The target is the HicB-like antitoxin of toxin-antitoxin system domain-containing protein, or possibly one domain of it.

Target sequence: MKYTVVLEKDENGIYVATVPALPGCISEGKTIEEALINIKDAIQGYIEGLIADKEWIPKDIELIEKVEVNA

Starting antibody Fv, numbered sequentially along each chain: VH: QVQLVQSGAEVKKPGASVKVSCKASGYSFDDFIFHWVRQAPGQGLEWMGRIDPDDGIPKYAPRLQDRVTMTRDTSTSTVYMELSSLRSEDTAVYYCASSPHGPMYWGQGTTVTVSS VL: DVVMTQSPLSLPVTLGQPASISCKSSQSSNRRRYPGNLNWFQQRPGQSPRRLIYQTSTRAPGVPDRFSGSGSGTDFTLKISRVEAEDVGVYYCLQRGPRYDLFGQGTRLEIK

Co-folded model of the target and the binder:
């Protein structure tokens, strides 16, 4: 099972990882690699909780695209 | 159509116990996790615990764990909450609730009054 | 012990104006288990509660789109884009946890 992760660097140089398909799932790391390890653990905990609560498990988003605009 | 129907109001003395029932109908009993929530007069909601009817194993709020027991009877699709060593501050409306997916179903509430 | 703190506790709002209710957990939310599994409930006067939002931002069936939930970690928000008279009541957040759940203390929304 795979989920799309979004990484953004904050003002302090910390990488913040979020999961569009799993609202509220967030982790961070000093490096991209650390952030990815941490979000993997967070995703696994998130899904385990949904299973334990007999909730439907969200499917991942299908794709991400960039759209150019005139601003 | 899912329905949760609770047992009737109770008046108890301090130190007694109360057992409230919640009968589920309309869906498979095993599809639900059942929660118990109480609300003292004029106060907010307090989560008391939950029970999974598949294995009958409950999880309790830490503040209540020494006094609360939750059980189920799969043959009657009924969950129970028993609160022992009652005190006047246990006077409340007691709700059962269940929501495996999306919508949440609530019982009508059971008023328990603890007075000397 | 973990607590869920709501603010404000009383929220008078003019009809048609937006409202925002905050819910903060005292527990660290960067745990890998059950992050962001927050629910919002509405209790209208004299009624049983109803769920508005689950999993932080998913509206329950039948809930109008003027209600939205957001947040992550320890900080969560319920927004009402345009308050209507039927929105009067008390709003509660609930953090779903692996061992136990916790309600916030409630926010009373009133029309001023």
């Amino acid at each position: 099972m795979k989920y799309t992760v979004v990484l953004e660097k904050d003002e302090n140089g910390i990488y913040v990882a979020t999961v569009p398909a799993l609202p509220g799932c967030i982790s961070e790391g000093k490096t991209i690699e650390e952030a990815l390890i941490n979000i993997k653990d967070a995703i696994q905990g998130y899904i385990e909780g949904l299973i334990a609560d007999k909730e439907w498990i969200p499917k991942d988003i299908e794709l991400i695209e960039k759209v150019e605009v005139n601003a | 159509q899912v329905q949760l129907v609770q047992s009737g109001a109770e008046v108890k003395k301090p130190g007694a116990s109360v057992k409230v029932s919640c009968k589920a109908s309309g869906y498979s009993f095993d599809d639900f996790i059942f929660h118990w929530v109480r609300q003292a007069p004029g106060q907010g909601l307090e989560w008391m615990g939950r029970i999974d009817p598949d294995d009958g194993i409950p999880k309790y709020a830490p503040r209540l764990q020494d006094r609360v027991t939750m059980t189920r009877d799969t043959s009657t699709s009924t969950v129970y909450m028993e609160l022992s060593s009652l005190r006047s501050e246990d006077t409340a409306v007691y709700y059962c609730a269940s929501s495996p997916h999306g919508p949440m179903y609530w019982g009508q509430g059971t008023t328990v009054t603890v007075s000397s | 012990d973990v607590v869920m703190t709501q603010s404000p506790l009383s929220l008078p709002v003019t009809l048609g104006q937006p409202a925002s209710i905050s819910c903060k957990s005292s527990q660290s939310s960067n745990r890998r288990r059950y992050p962001g599994n927050l629910n919002w409930f509405q209790q209208r006067p004299g009624q049983s509660p109803r769920r508005l939002i689950y999993q932080t931002s998913t509206r329950a069936p039948g809930v109008p789109d003027r209600f939205s939930g957001s947040g992550s970690g320890t900080d969560f928000t319920l927004k009402i884009s345009r308050v209507e008279a039927e929105d009067v009541g008390v709003y509660y957040c609930l953090q779903r946890g692996p061992r136990y759940d916790l309600f916030g203390q409630g926010t009373r929304l009133e029309i001023k």

All structures and binding effects described here are model predictions, and experiments might show something different.

The first trial combined heavy-chain D31T in CDR-H1 with light-chain G36R in CDR-L1, and it scored below the starting design. One mutation removed a negative charge, and the other put a long, positive side chain where a flexible glycine had been. Neither antibody could be placed reliably on the target, so there were no contacts to explain the drop. The starting sequence remained the working design.

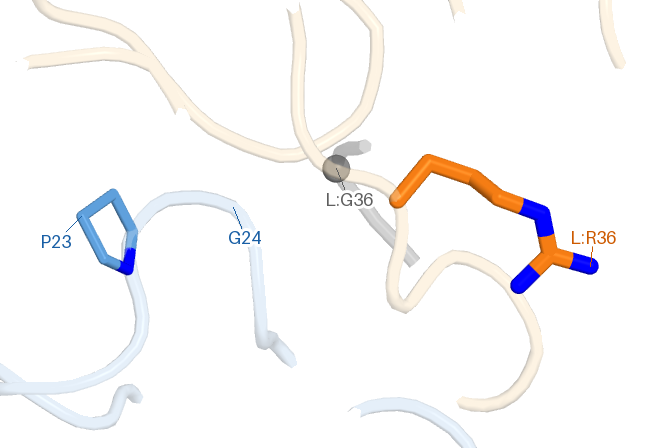
Light-chain G36R near target Pro23 and Gly24, with the old side chain in gray, the new one in orange and the target's residues in blue. Here and below, any dashes link polar atoms that lie close in one sampled model; the text follows the consensus of the predictions, so the two can differ.

Light-chain R32G and G36A, both in CDR-L1, left predicted binding essentially unchanged. Removing the arginine side chain and adding a methyl group further along the loop still gave no well-defined complex. The result said little about what either position needed, and the pair was not kept.

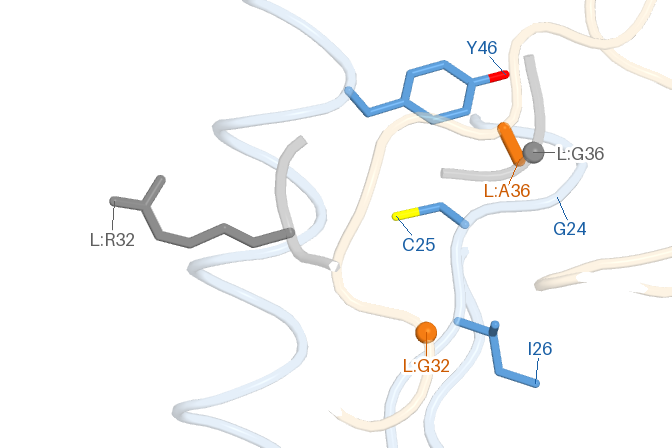
Light-chain R32G and G36A with target Gly24, Cys25, Ile26 and Tyr46, the old binder laid onto the new pose.

On its own, light-chain R96N in CDR-L3 scored about level with the working design. A shorter, neutral amide in place of the arginine left the position of the antibody as uncertain as before, and Arg96 stayed.

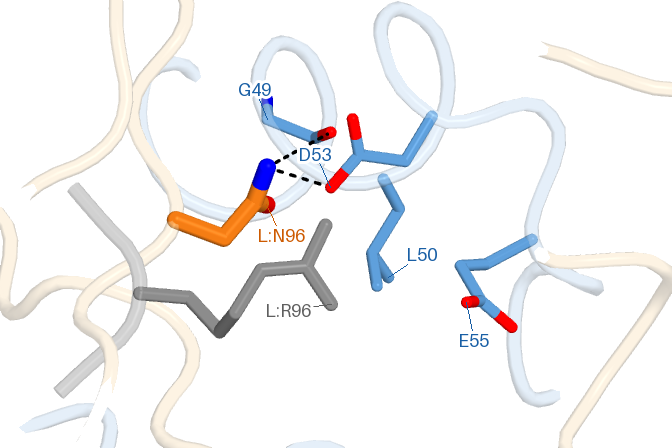
Light-chain R96N with target Gly49, Leu50, Asp53 and Glu55.

With heavy-chain I33V and light-chain R96K, computed binding went up sharply. The antibody now had a defined place on the target. Heavy-chain Val33, in CDR-H1, rested against target Asp53 and Lys54, where a helix gives way to a loop, and light-chain Lys96 formed a salt bridge with that same Asp53. Both mutations were conservative: valine is isoleucine less one carbon, and lysine keeps the positive charge of arginine on a slimmer tip. The smaller groups may have let both chains close around this part of the target, though the gain could not be assigned to either one. This became the working design.

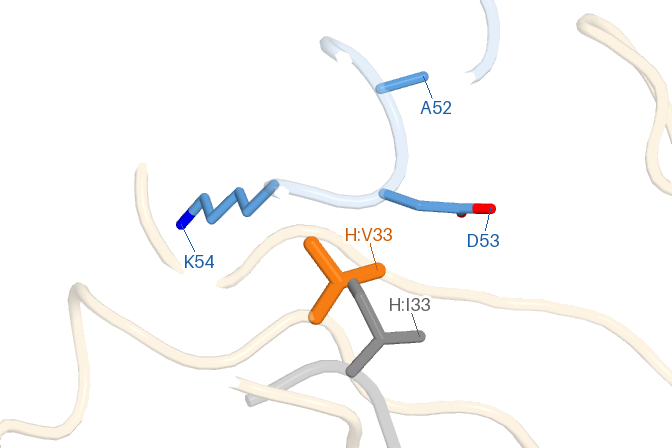
Heavy-chain I33V beside target Ala52, Asp53 and Lys54.

Next came heavy-chain G102R in CDR-H3, and predicted binding was improved. The glycine had only grazed target Glu55, whereas the arginine reached its carboxylate and formed a salt bridge. Elsewhere, light-chain Pro98 came to lie against target Glu48, while light-chain Arg31 lost its packing and salt bridge with target Glu28, and light-chain Arg32 left target Asn38. Pairing a positive charge with the acidic loop residue plausibly outweighed those losses. Arg102 was carried forward.

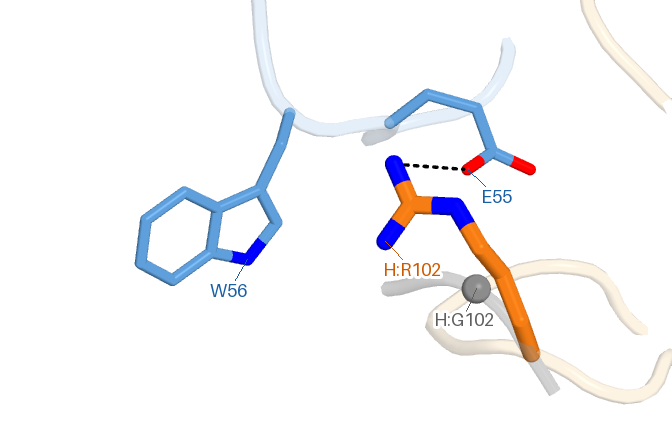
Heavy-chain G102R with target Glu55 and Trp56.

A variant carrying light-chain R33M and D101K underperformed the working design in silico. Arg33 in CDR-L1 had made no lasting contact, and the methionine lay along the target helix at Asn38, Asp41 and Ala42. In CDR-L3, Asp101 had sat near the like charge of target Asp53, and the lysine turned that into a salt bridge. Light-chain Tyr34 and Gln55 also gained backbone hydrogen bonds, to target Ile26 and Trp56 respectively, although light-chain Thr56 lost its packing against target Gly24. These mostly favorable-looking changes did not account for the decline, and the variant was dropped.

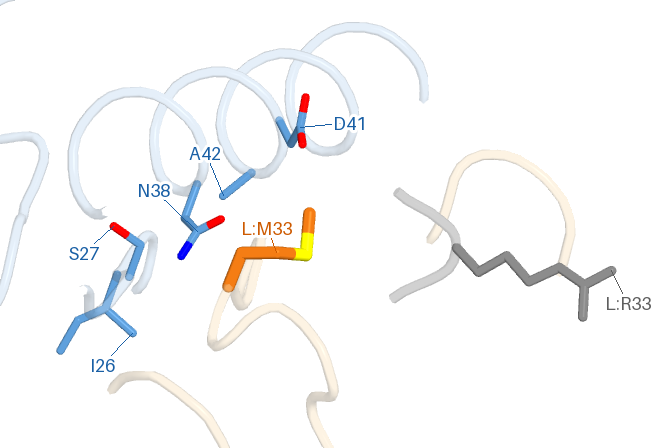
Light-chain R33M with target Ile26, Ser27, Asn38, Asp41 and Ala42, the old binder laid onto the new pose.

Predicted affinity was much lower with light-chain N30V and G36A. Asn30 had held CDR-L1 against a target strand, packing against Ile26 and hydrogen bonding to its backbone, while its own backbone bonded to Ser27. Valine, which has no polar side-chain group, kept none of this and merely brushed target Glu28. Ala36, like the glycine, made only glancing contact around target Pro23, Gly24 and Tyr46. Losing the hold on the strand was a likely cause, but the alanine could also have strained the loop. Neither mutation was retained.

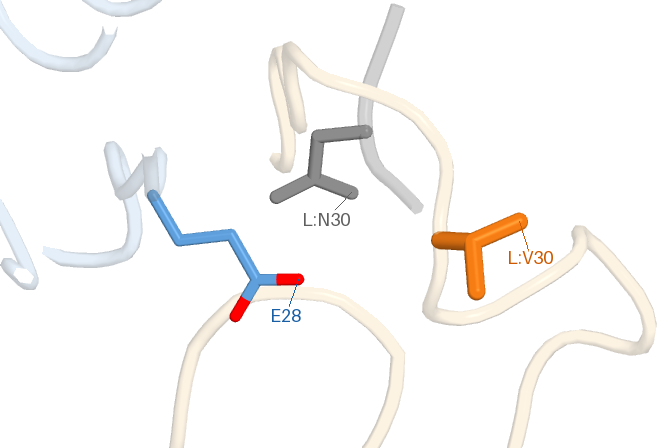
Light-chain N30V near target Glu28, the old binder laid onto the new pose.

Heavy-chain D54E in CDR-H2 made no appreciable difference to computed binding. Aspartate and glutamate each formed a salt bridge with target Lys54, whose flexible side chain could presumably accommodate the extra methylene. Light-chain Gln55 lost contact with target Leu50 at no evident net cost. The working design stayed as it was.

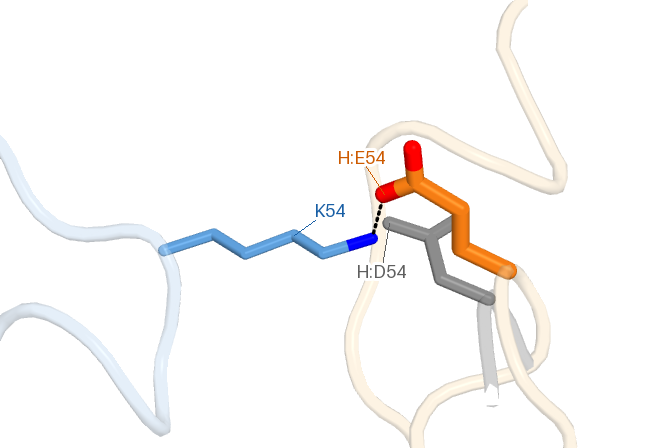
Heavy-chain D54E with target Lys54.

When heavy-chain D30Y was paired with light-chain T56L, predicted binding was reduced. Heavy-chain residue 30 bonded to target Lys54 through its backbone, so the tyrosine preserved that link. In CDR-L2, leucine still packed against target Pro23 and Gly24 but lacked the hydroxyl with which Thr56 had bonded to the Pro23 backbone. Light-chain Ser72 also came away from target Gly24 and Ile26, and light-chain Gly73 lost its backbone hydrogen bond with Gly24. This suggested that the target loop suited a small polar partner, although removing an acid near Lys54 might have contributed too. The pair was set aside.

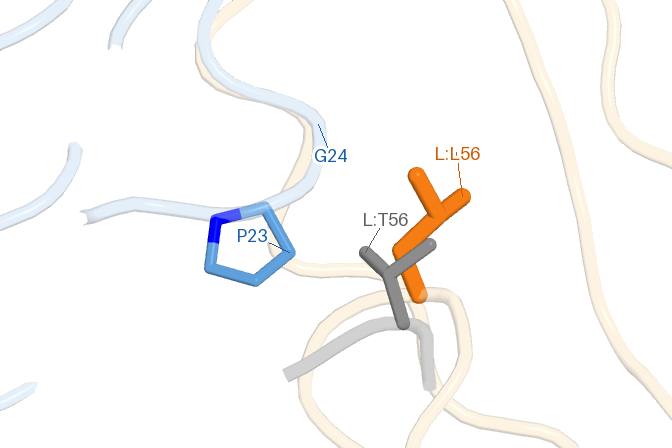
Light-chain T56L against target Pro23 and Gly24.

Heavy-chain V33A together with light-chain N30G scored far below the working design. Alanine still touched target Asp53 but no longer reached Lys54, and glycine gave up all of Asn30's contacts with the target strand. CDR-L1 found other partners, with Arg32 and Tyr34 making backbone hydrogen bonds to target Glu28 and Ile26, and Arg33 meeting target Asn38. Meanwhile light-chain Thr56 and Pro98 lost their packing against target Gly24 and Glu48. Replacing Asn30 had again coincided with a large fall, but the trimmed valine could have shared the blame. Both Val33 and Asn30 stayed.

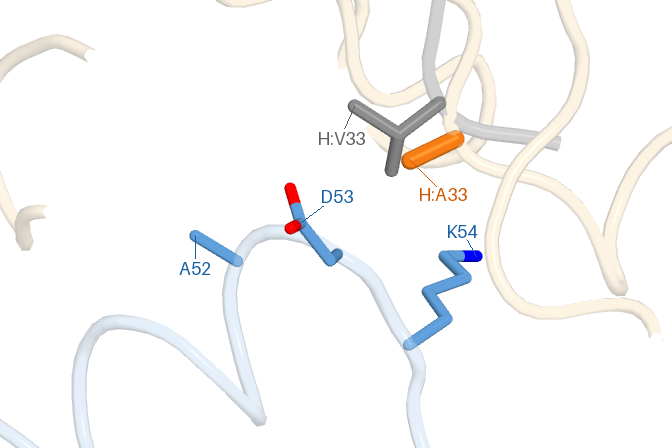
Heavy-chain V33A beside target Ala52, Asp53 and Lys54.

Heavy-chain D54E and light-chain R33M were then tried together, and the combination outperformed the working design in silico. Glu54 kept the salt bridge with target Lys54, and Met33, like the arginine it replaced, had no persistent target contact. The only gain was light-chain Arg31 settling against target Ala42. Since D54E alone had been neutral, the benefit probably came from the methionine or from the two in combination. Removing one of the consecutive arginines in CDR-L1 may have eased repulsion within the loop, though the contacts could not establish that. Both mutations entered the working design.

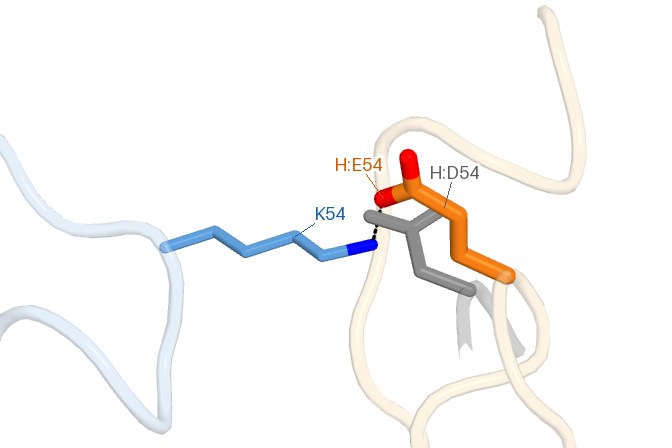
Heavy-chain D54E and its neighbor on the target, Lys54.

Computed binding went down with light-chain R32G and N37I. Arg32 had lain along the target helix at Asp41 and Gln44 and formed a salt bridge with Glu48, all of which the glycine gave up. Ile37 extended the asparagine's contact with target Tyr46 to Gly49 and Leu50. The surrounding loop rearranged: light-chain Tyr34 moved onto target Gly45, Glu48 and Gly49, Pro35 left target Gly45 and Tyr46, and Arg31 left target Ala42. The added hydrophobic contact apparently did not repay the lost charge pair and proline packing, and the variant was not kept.

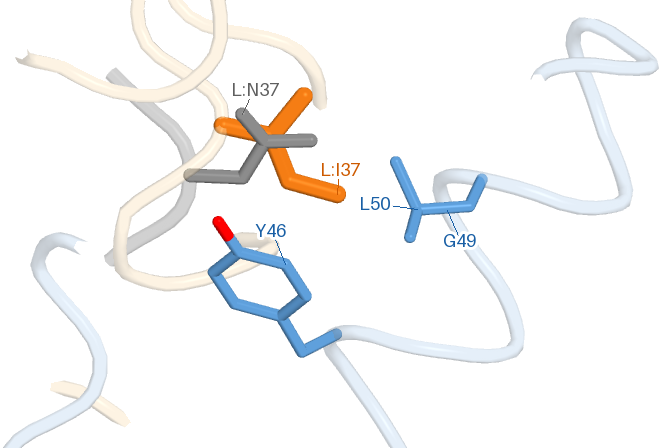
Light-chain N37I with target Tyr46, Gly49 and Leu50.

Light-chain G36M with T56V gave a much lower predicted affinity. For all its size, methionine only skimmed the surface that Gly36 had skimmed. Valine has nearly the shape of threonine but no hydroxyl, and it lost both the hydrogen bond to the target Pro23 backbone and the contact with Gly24. Light-chain Gln55 gained a hydrogen bond to the backbone of target Trp56, but heavy-chain His35 lost its bond to target Asp53, light-chain Arg31 left target Ala42, and the salt bridge from light-chain Arg32 to target Glu48 broke. As with T56L, the missing hydroxyl was a reasonable suspect, though again it was not tested alone. The working design was unchanged.

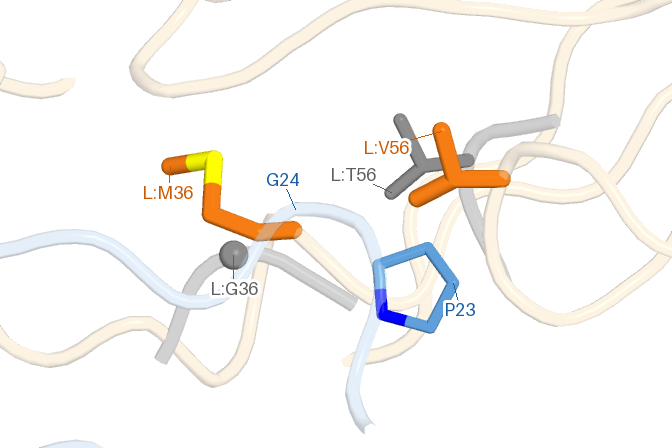
Light-chain T56V and G36M near target Pro23 and Gly24.

Combining light-chain G36M with T58Y also scored below the working design. In CDR-L2, Thr58 had had no regular partner, while the larger tyrosine reached target Pro23 and Trp56, both good surfaces for an aromatic ring. Met36 again made little contact. Heavy-chain Arg50 and light-chain Gln55 bonded to the backbone of target Ala52 and Trp56 respectively, but the His35, Arg31 and Arg32 interactions lost in the previous trial were lost here too. The shared methionine may have distorted a loop that favored glycine. This pair was dropped as well.

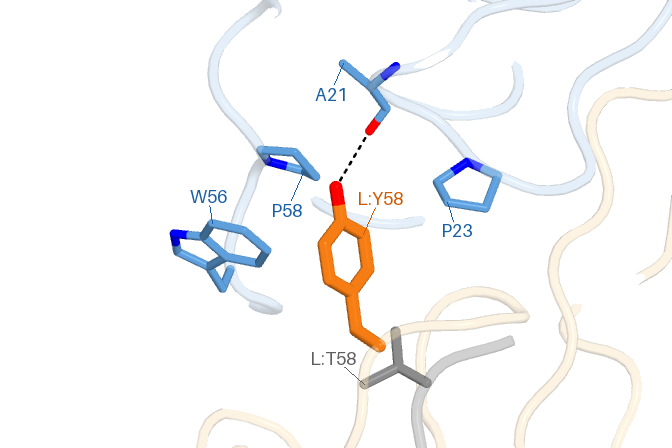
Light-chain T58Y with target Ala21, Pro23, Trp56 and Pro58.

For light-chain T58Y with D101K, predicted binding was about the same as for the working design. Tyr58 again met target Pro23 and Trp56, and Lys101 replaced the repulsion at target Asp53 with a salt bridge. Light-chain Met33 gained contact with target Asp41 and Ala42, and light-chain Tyr34 made a backbone hydrogen bond with target Ile26. The same His35, Arg31 and Arg32 interactions disappeared, so their loss did not necessarily bring a net penalty, and here the gains may have offset it. The mutations were not adopted.

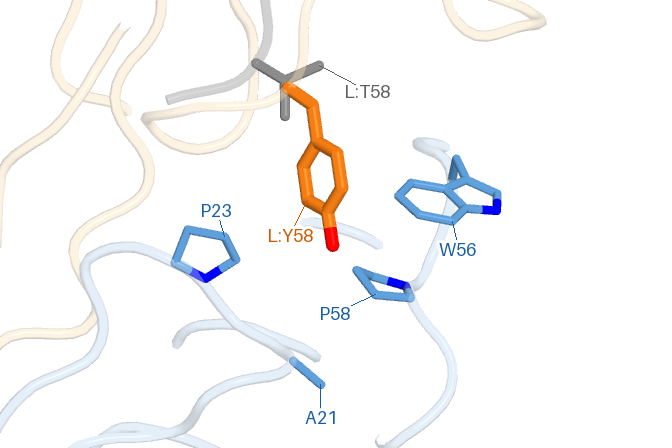
Light-chain T58Y among target Ala21, Pro23, Trp56 and Pro58.

The best design overall carried heavy-chain I33V, D54E and G102R and light-chain R33M and R96K. It scored far above the starting design, with a modelled interface of moderate confidence.

Its sequence: VH: QVQLVQSGAEVKKPGASVKVSCKASGYSFDDFVFHWVRQAPGQGLEWMGRIDPEDGIPKYAPRLQDRVTMTRDTSTSTVYMELSSLRSEDTAVYYCASSPHRPMYWGQGTTVTVSS VL: DVVMTQSPLSLPVTLGQPASISCKSSQSSNRRMYPGNLNWFQQRPGQSPRRLIYQTSTRAPGVPDRFSGSGSGTDFTLKISRVEAEDVGVYYCLQKGPRYDLFGQGTRLEIK

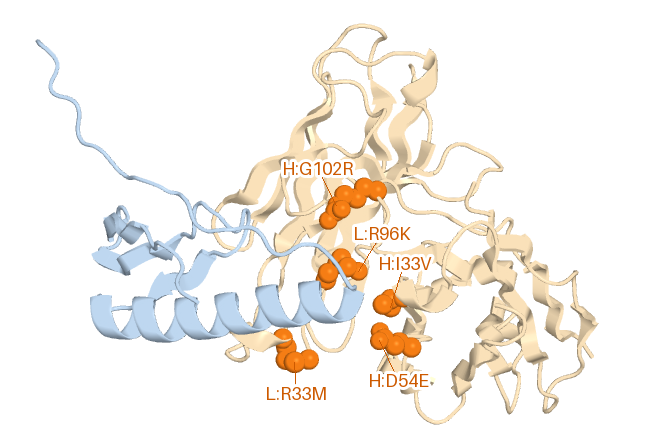
The whole final complex, with the target in pale blue, the binder in pale orange and the side chains that differ from the start as orange spheres.

The predictions favored a binder that matched the alternating charges of target Asp53, Lys54 and Glu55. Asp53 took a lysine at light-chain 96 and a hydrogen bond from heavy-chain His35. Lys54 took acids at heavy-chain 52 and 54, with a compact valine at heavy-chain 33 resting against both target residues. Glu55 suited arginine: heavy-chain Arg102 paired with it when introduced, although its partner in the final model was light-chain framework Arg51.

Along the target helix, the models favored a long, positive side chain at light-chain 32 for Glu48, prolines at light-chain 35 and 98 lying over Gly45, and methionine rather than arginine at light-chain 33 when heavy-chain 54 was glutamate. At target Pro23 to Ser27 they favored small hydrogen-bonding residues, namely light-chain Thr56 and Asn30, though the asparagine's contacts were seen in an earlier working design and were not among the final model's main ones.

The changes to avoid, on evidence from paired mutations, were removing those polar groups, cutting back heavy-chain Val33 or light-chain Arg32, and adding bulk at light-chain Gly36. Extra contacts alone were a poor guide: even turning the repulsion between light-chain Asp101 and target Asp53 into a salt bridge brought no predicted gain in either combination tried.